Student: The target is an SMI1/KNR4 family protein from an unclassified Verrucomicrobium, possibly just one domain of it.

Target sequence: MKVVASLFPPGANQDVIRAVRAVLPAAVPDDYFEFLARSDGGEVGFDEDDPAWFDCLQLYSSSEMLSLRSVFEELWPTFVVIGSDGGTQHLAYDMTAGEPWPLVMHLPGSGSTRVAATMTELAERYFRPVGEVIA

Starting nanobody: DVQLVESGGGVVQPGGSLRLSCVASGYPVSQFLMGWYRQAPGKEREKVAHIFRSGLTNYADSAKGRFTISRDESKNTVYLQMNSLRPEDTAAYYCRAGFYYEPKVYWGQGTLVTVSS

Computed backbone of the complex, before any changes:
């Protein structure tokens, strides 16, 4: 698939990151917060190729996490939702898979599929400049 | 509550042009992954174009070079400009909004495009 859209905002400040840490489980890996310090959320879009299970990857900003966390915790208590595919799937840490929690695409009512072991891996693989091809 | 209303469909000759409109209510169109999809009789609904929150766009191969998706935030509207229309573009066209704050998709009721001589 090929990257056709990307948006990487400036990183969140440390006061905001501390607030996000305070509302999330302690086991959320540090590299998620390190990513927020470099890019306060983000969006990448891809060319649709074969029956791709997502063609967009959105990461919520720190302010969106602060707004949404309590609702997601109530609805999806076994996941730490951190983004979406711009459709019907959550991007989330799967708390049922043992620590360190992997990142999954979660389709509510159906199941989940692993997308990365860490935020660092996810970002290196998918959060790429426009025009790059992802194998 | 998000509501999407499409308009601008009709009957047109091959080589002609149409502009579809999708007026959104509830939230600003800039806060969605907006798109146009189409469904021909007996076929599955397929992507035609997306406009991302960044404003960048993506097109199905069948639409590249002929169709343009755009948005006008002041009218809370997304457009599909369709040029060089072909009989195989005949379909019901649907506006789609991917709600940013939850993984939920909204659809309009559709507008019919018929390309025939």
């Amino acid at each position: 698939m090929k990257v056709v859209a990307s948006l990487f905002p400036p990183g969140a400040n440390q006061d905001v990151i501390r607030a996000v840490r305070a509302v999330l489980p302690a086991a959320v890996p540090d590299d998620y917060f390190e990513f927020l310090a470099r890019s306060d959320g983000g969006e990448v879009g891809f060319d649709e190729d074969d029956p791709a299970w997502f063609d967009c990857l959105q990461l919520y900003s720190s302010s969106e996490m602060l707004s949404l966390r309590s609702v997601f915790e109530e609805l999806w208590p076994t996941f730490v939702v951190i983004g979406s595919d711009g459709g019907t799937q959550h991007l989330a840490y799967d708390m049922t898979a043992g620590e360190p929690w992997p990142l999954v695409m979660h389709l509510p009512g159906s199941g989940s599929t692993r997308v990365a072991a860490t935020m660092t891996e996810l970002a290196e693989r998918y959060f790429r400049p426009v025009g790059e091809v992802i194998a | 509550d998000v509501q999407l209303v499409e308009s601008g469909g009709g009957v047109v000759q091959p080589g002609g042009s149409l502009r579809l409109s999708c007026v959104a209510s509830g939230y600003p169109v800039s806060q969605f992954l907006m798109g146009w999809y189409r469904q021909a009789p007996g076929k599955e609904r397929e992507k035609v174009a997306h406009i991302f929150r960044s404003g960048l766009t993506n097109y199905a191969d069948s639409a590249k070079g002929r169709f343009t998706i755009s948005r006008d935030e002041s009218k809370n509207t997304v457009y599909l400009q369709m040029n060089s229309l072909r009989p195989e573009d005949t379909a019901a066209y649907y506006c789609r909004a991917g709600f940013y704050y939850e993984p939920k998709v909204y659809w309009g009721q559709g507008t019919l495009v018929t390309v025939s001589s």

Where is the site?

Tutor: It spans target strands carrying V4, A5, E43, C56 and Q58, loop residues including Y60 and G86 to T88, and helical E64 and L68. Numbering is sequential along each chain, with no antibody scheme. All structures and binding changes here are computed, and none is confirmed by measurement.

Student: What do the nanobody replacements S54A, G98R and Y100R do?

Tutor: Predicted affinity is far lower, and no reliable pose emerges. Originally, CDR2's S54 hydrogen-bonds to the target's E43 backbone, while CDR3's Y100 bonds to target Y60 and E64. Losing the ring may hurt, as may crowding a long arginine beside target G86.

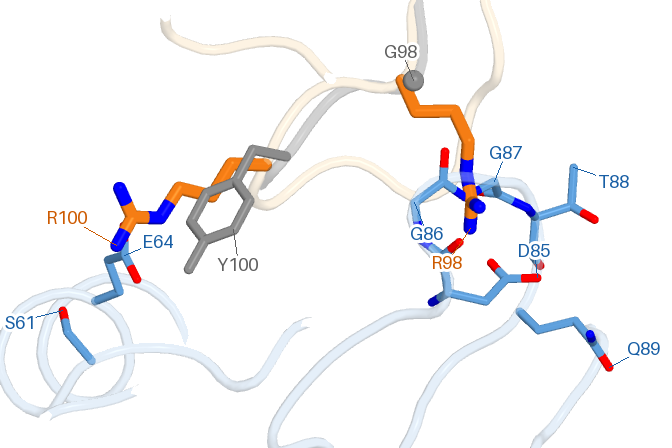
Y100R and G98R overlaid on the earlier pose near target E64 and G86, with old side chains gray, new ones orange and target residues blue. Here and below, any dashes link polar atoms that lie close in one sampled model; the text follows the consensus of the predictions, so the two can differ.

Student: Back on the starting design, what about L33D, T57S and R96H?

Tutor: These are far inferior by the score, leaving the pose uncertain. CDR1's L33 rests against target C56 and G86, where burying a carboxylate could be costly. T57 and R96 only graze the target.

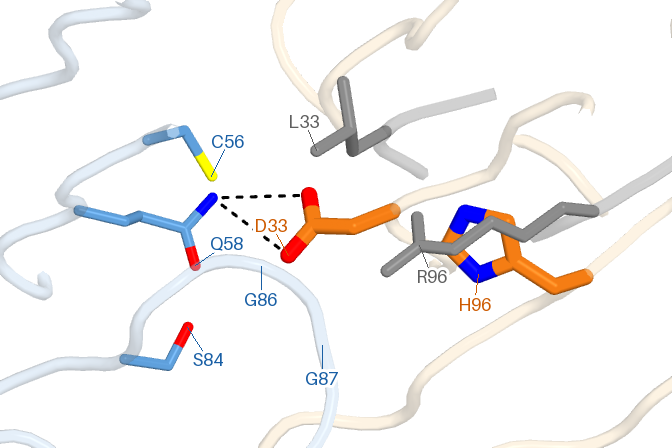
L33D and R96H near target C56, Q58 and G86.

Student: And L33N, F52L and N58F?

Tutor: They are predicted to stabilize the complex, giving a new working design. N33's neutral amide hydrogen-bonds to target Q58. L52 keeps target E43 and C56, while F58 extends from V4 onto A5, G45 and C56, surface the old F52 covered. A flat ring plausibly suits those small residues. Framework Y37 and K47 also gain hydrogen bonds, though R53 loses one, and no replacement earns sole credit.

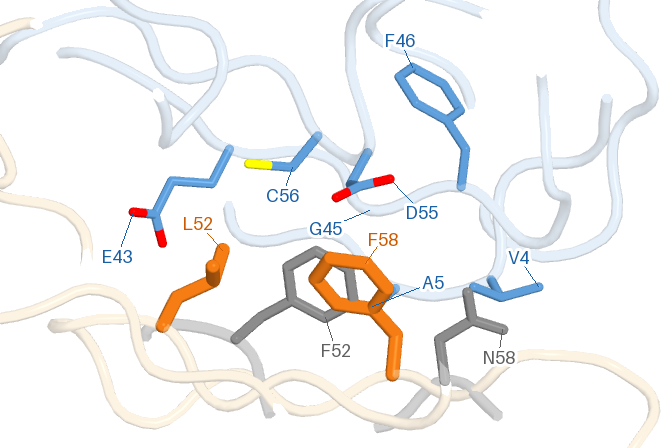
F52L and N58F near target V4, A5, E43, G45 and C56.

Student: From there, how do L56F, Y100V and Y101R fare?

Tutor: They are predicted to destabilize the complex severely, and its geometry is unresolved. In the working design, L56 lies against target A5 and S6, Y100 against Y60 and E64, and Y101 against L68 and F72. Valine has less reach than tyrosine, and arginine probably suits that greasy helix face poorly.

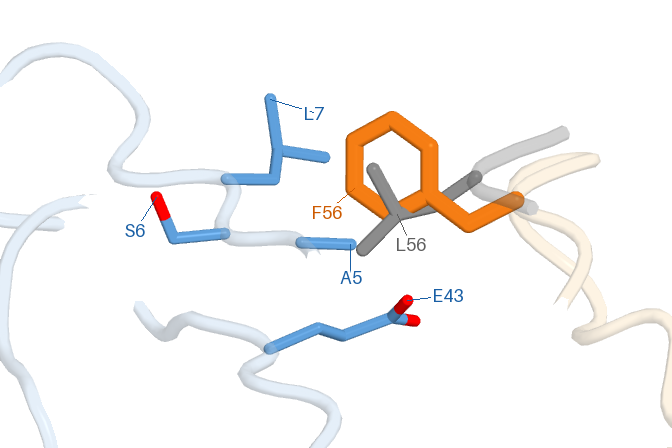
L56F near target A5, S6, L7 and E43.

Student: What happens with R96L, Y100W and P103V?

Tutor: The score marks this step far inferior, with no dependable pose. CDR3's P103 nestles among target W76, T88, H90 and P108, and valine lacks its backbone-restraining ring. Tryptophan may be too broad for Y100's place, while R96 has little contact to lose.

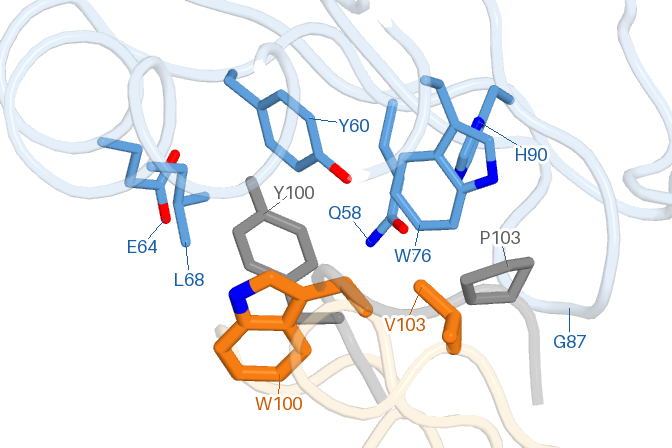
P103V and Y100W overlaid on the earlier pose near target Y60, E64, W76 and H90.

Student: What about S54Y, F58T and P103H?

Tutor: Predicted affinity is much lower, and the nanobody cannot be placed with confidence. The step removes the serine bonding to target E43, the ring covering V4 and A5, and the proline beside W76. Any of these losses could contribute.

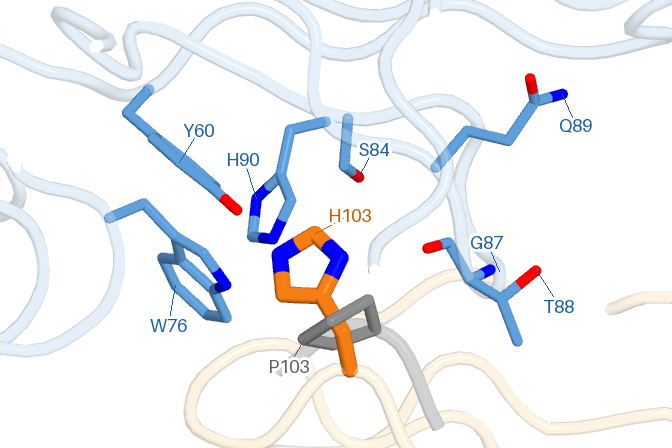
P103H near target W76, T88 and H90.

Student: How about Y100D, P103G and K104D?

Tutor: The complex is predicted to be strongly destabilized. D100 hydrogen-bonds to target Y60 and S84 but gives up tyrosine's packing on Y60 and E64. G103 merely brushes proline's former neighbours, and position 104 stays marginal. New hydrogen bonds apparently cannot repay the lost packing, and added acids may sit badly near target E64.

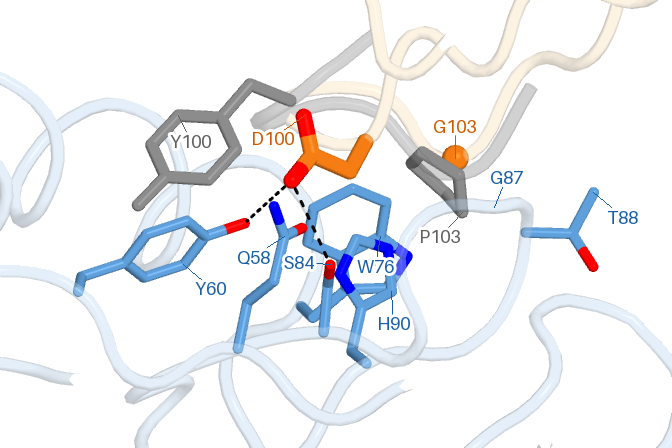
Y100D and P103G near target Y60, W76, S84 and H90.

Student: And L56F, T57L and Y101N?

Tutor: They are far inferior by the score, with no trustworthy pose. Asparagine probably cannot cover target L68 and F72 as Y101 does. T57 only skims target A5. L56F appears again, but alongside another replacement of Y101, so its own effect is unclear.

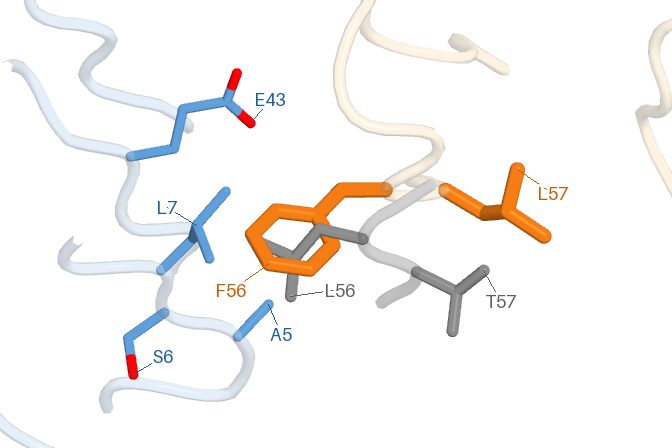
L56F and T57L near target A5, S6 and L7.

Student: What do L52F, Y100F and E102L give?

Tutor: Predicted affinity is higher, and this becomes the working design. F52 adds target V44 to E43 and C56. F100 keeps the backbone hydrogen bond to target Y60 and lies against E64 and L68, so the hydroxyl seems dispensable. L102 lightly meets target L75 and W76, hydrophobic neighbours that may prefer it to glutamate. The framework hydrogen bonds gained earlier disappear.

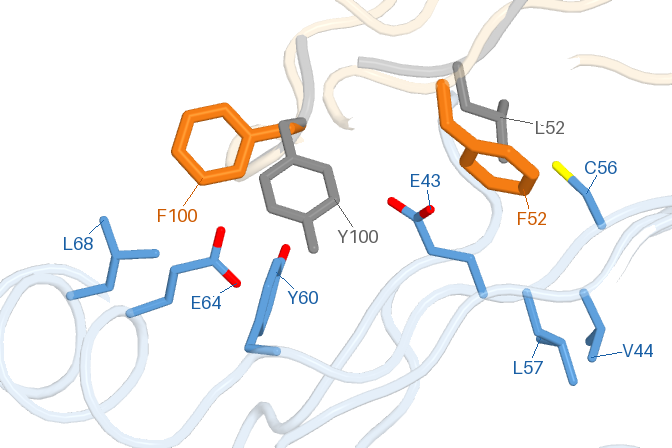
Y100F and L52F near target E43, V44, Y60, E64 and L68.

Student: Building on that, what about G98R, F99L and P103S?

Tutor: They are predicted to destabilize the complex greatly, leaving no clear pose. F99 has no persistent target contact. G98 sits close to target G86, perhaps without room for arginine, and polar serine is an unlikely substitute for proline against target W76.

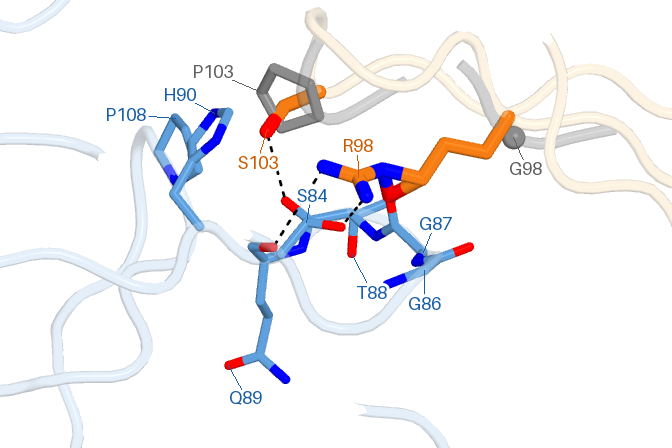
P103S and G98R near target G86, T88, H90 and P108.

Student: And L56Y, Y101F and L102Y?

Tutor: By the score, the variant is greatly inferior. Y56 loses leucine's hold on target A5, S6 and E43. F101 keeps target F72 but loses L68, and F52 slips off V44. Y102 does settle against target W76, but that seemingly cannot offset the losses.

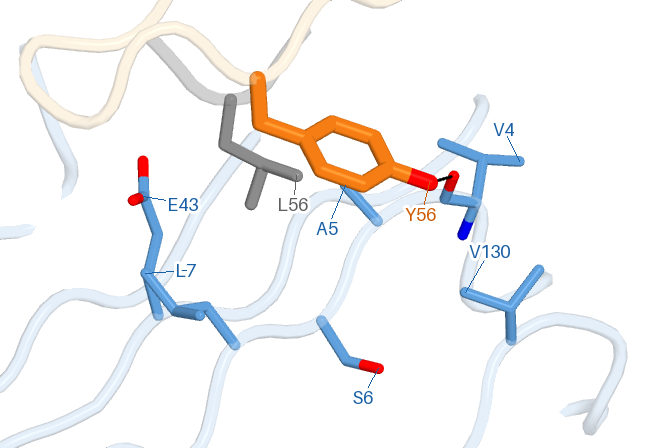
L56Y near target A5, S6, L7 and E43.

Student: How do S54N, R96T and P103Y fare?

Tutor: Predicted affinity is far lower, without a credible pose. Asparagine may not reproduce S54's short hydrogen bond to target E43, and tyrosine may overfill proline's niche by target W76 and H90. R96 only brushes the target's G86 to T88 loop.

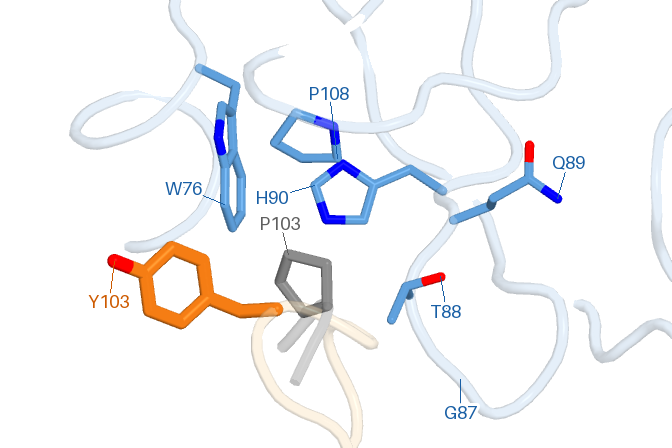
P103Y overlaid on the earlier pose near target W76, T88, H90 and P108.

Student: What about F52L, F99V and F100Y?

Tutor: This is superior by the score and becomes the working design. L52 trades target V44 for Q58, Y100 regains packing on Y60, and R53 adds a salt bridge to target E43. Positions 52 and 100 simply revert, so the net gain since L33N, F52L and N58F belongs to F99V and E102L together. Neither makes firm contact, so direct contacts don't explain it.

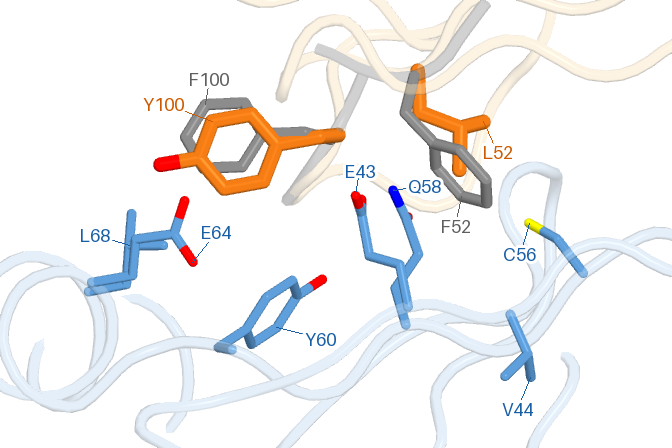
F100Y and F52L near target E43, C56, Q58, Y60 and L68.

Student: From that design, what do L52V, R53N and Y101W do?

Tutor: Strong destabilization is predicted, and the pose is indeterminate. Neutral asparagine cannot replace R53's salt bridges to target E43 and E64. Valine may fall short of L52's contacts, and tryptophan may fit target L68 and F72 awkwardly.

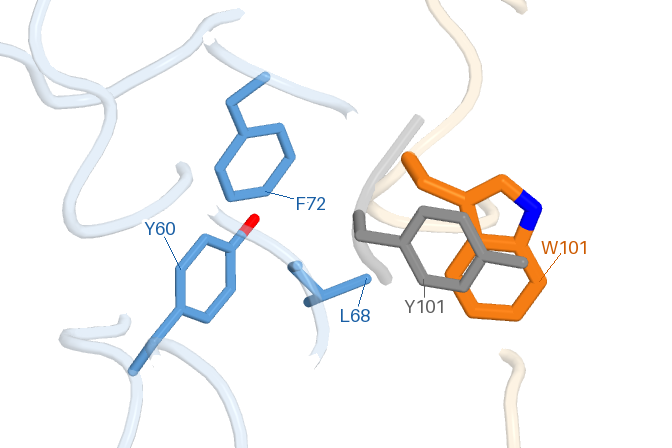
Y101W overlaid on the earlier pose near target Y60, L68 and F72.

Student: And H50F, L56K and F58Y?

Tutor: They are far inferior by the score, with no settled pose. Lysine brings charge to L56's partly hydrophobic spot on target A5, S6, L7 and E43. A hydroxyl might crowd F58's place by target G45 and C56, and H50 only grazes target D55.

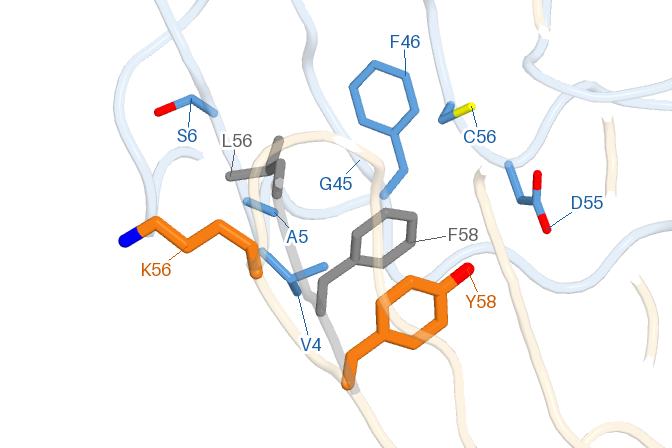
F58Y and L56K near target V4, A5, G45 and C56.

Student: What about N33Q, R53F and P103M?

Tutor: Predicted affinity is much lower, and no convincing pose appears. Glutamine's extra length could misalign N33's hydrogen bond to target Q58. Phenylalanine removes the charge facing target E43 and E64, and flexible methionine replaces the rigid proline.

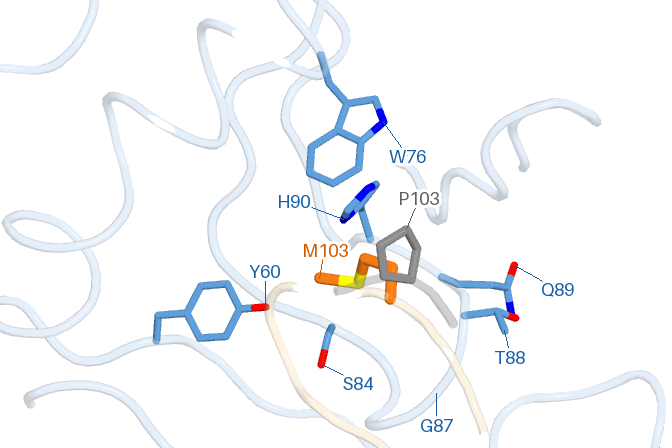
P103M near target W76, T88 and H90.

Student: Which design is best overall?

Tutor: The one carrying L33N, F52L, N58F, F99V and E102L. It is far superior to the start by the score, and its interface is predicted with confidence.

Final nanobody: DVQLVESGGGVVQPGGSLRLSCVASGYPVSQFNMGWYRQAPGKEREKVAHILRSGLTFYADSAKGRFTISRDESKNTVYLQMNSLRPEDTAAYYCRAGVYYLPKVYWGQGTLVTVSS

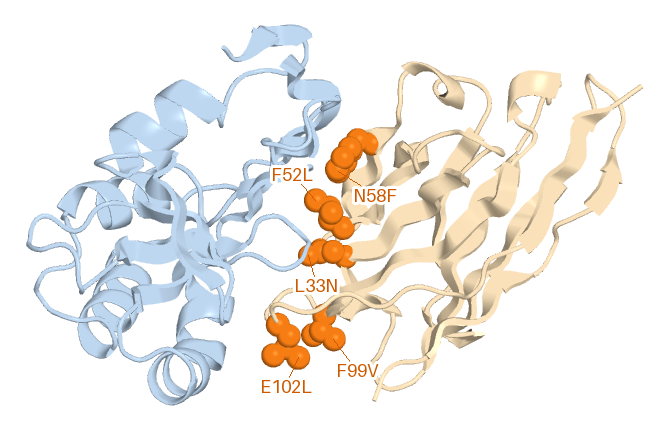
The final complex, with the target pale blue, the nanobody pale orange and side chains differing from the start as orange spheres.

Student: So what does this target want from a binder?

Tutor: The predictions favor a neutral amide at binder position 33 for target Q58, and leucine or phenylalanine at 52 against C56. Arginine at 53 and serine at 54 serve target E43, with the arginine also reaching E64, while K47 pairs with target D55. Leucine at 56 and phenylalanine at 58 cover the strand around target A5.

In CDR3, they favor tyrosine or phenylalanine at 100 beside target Y60, tyrosine at 101 on L68 and F72, and proline at 103 against W76 and H90. Valine at 99 and leucine at 102 accompany the best result.

They weigh against replacing P103 or Y101, putting aromatic rings or lysine at 56, arginine at 98, or acids at 33 and 100. Every replacement comes in a group, so these warnings about single positions remain inferences.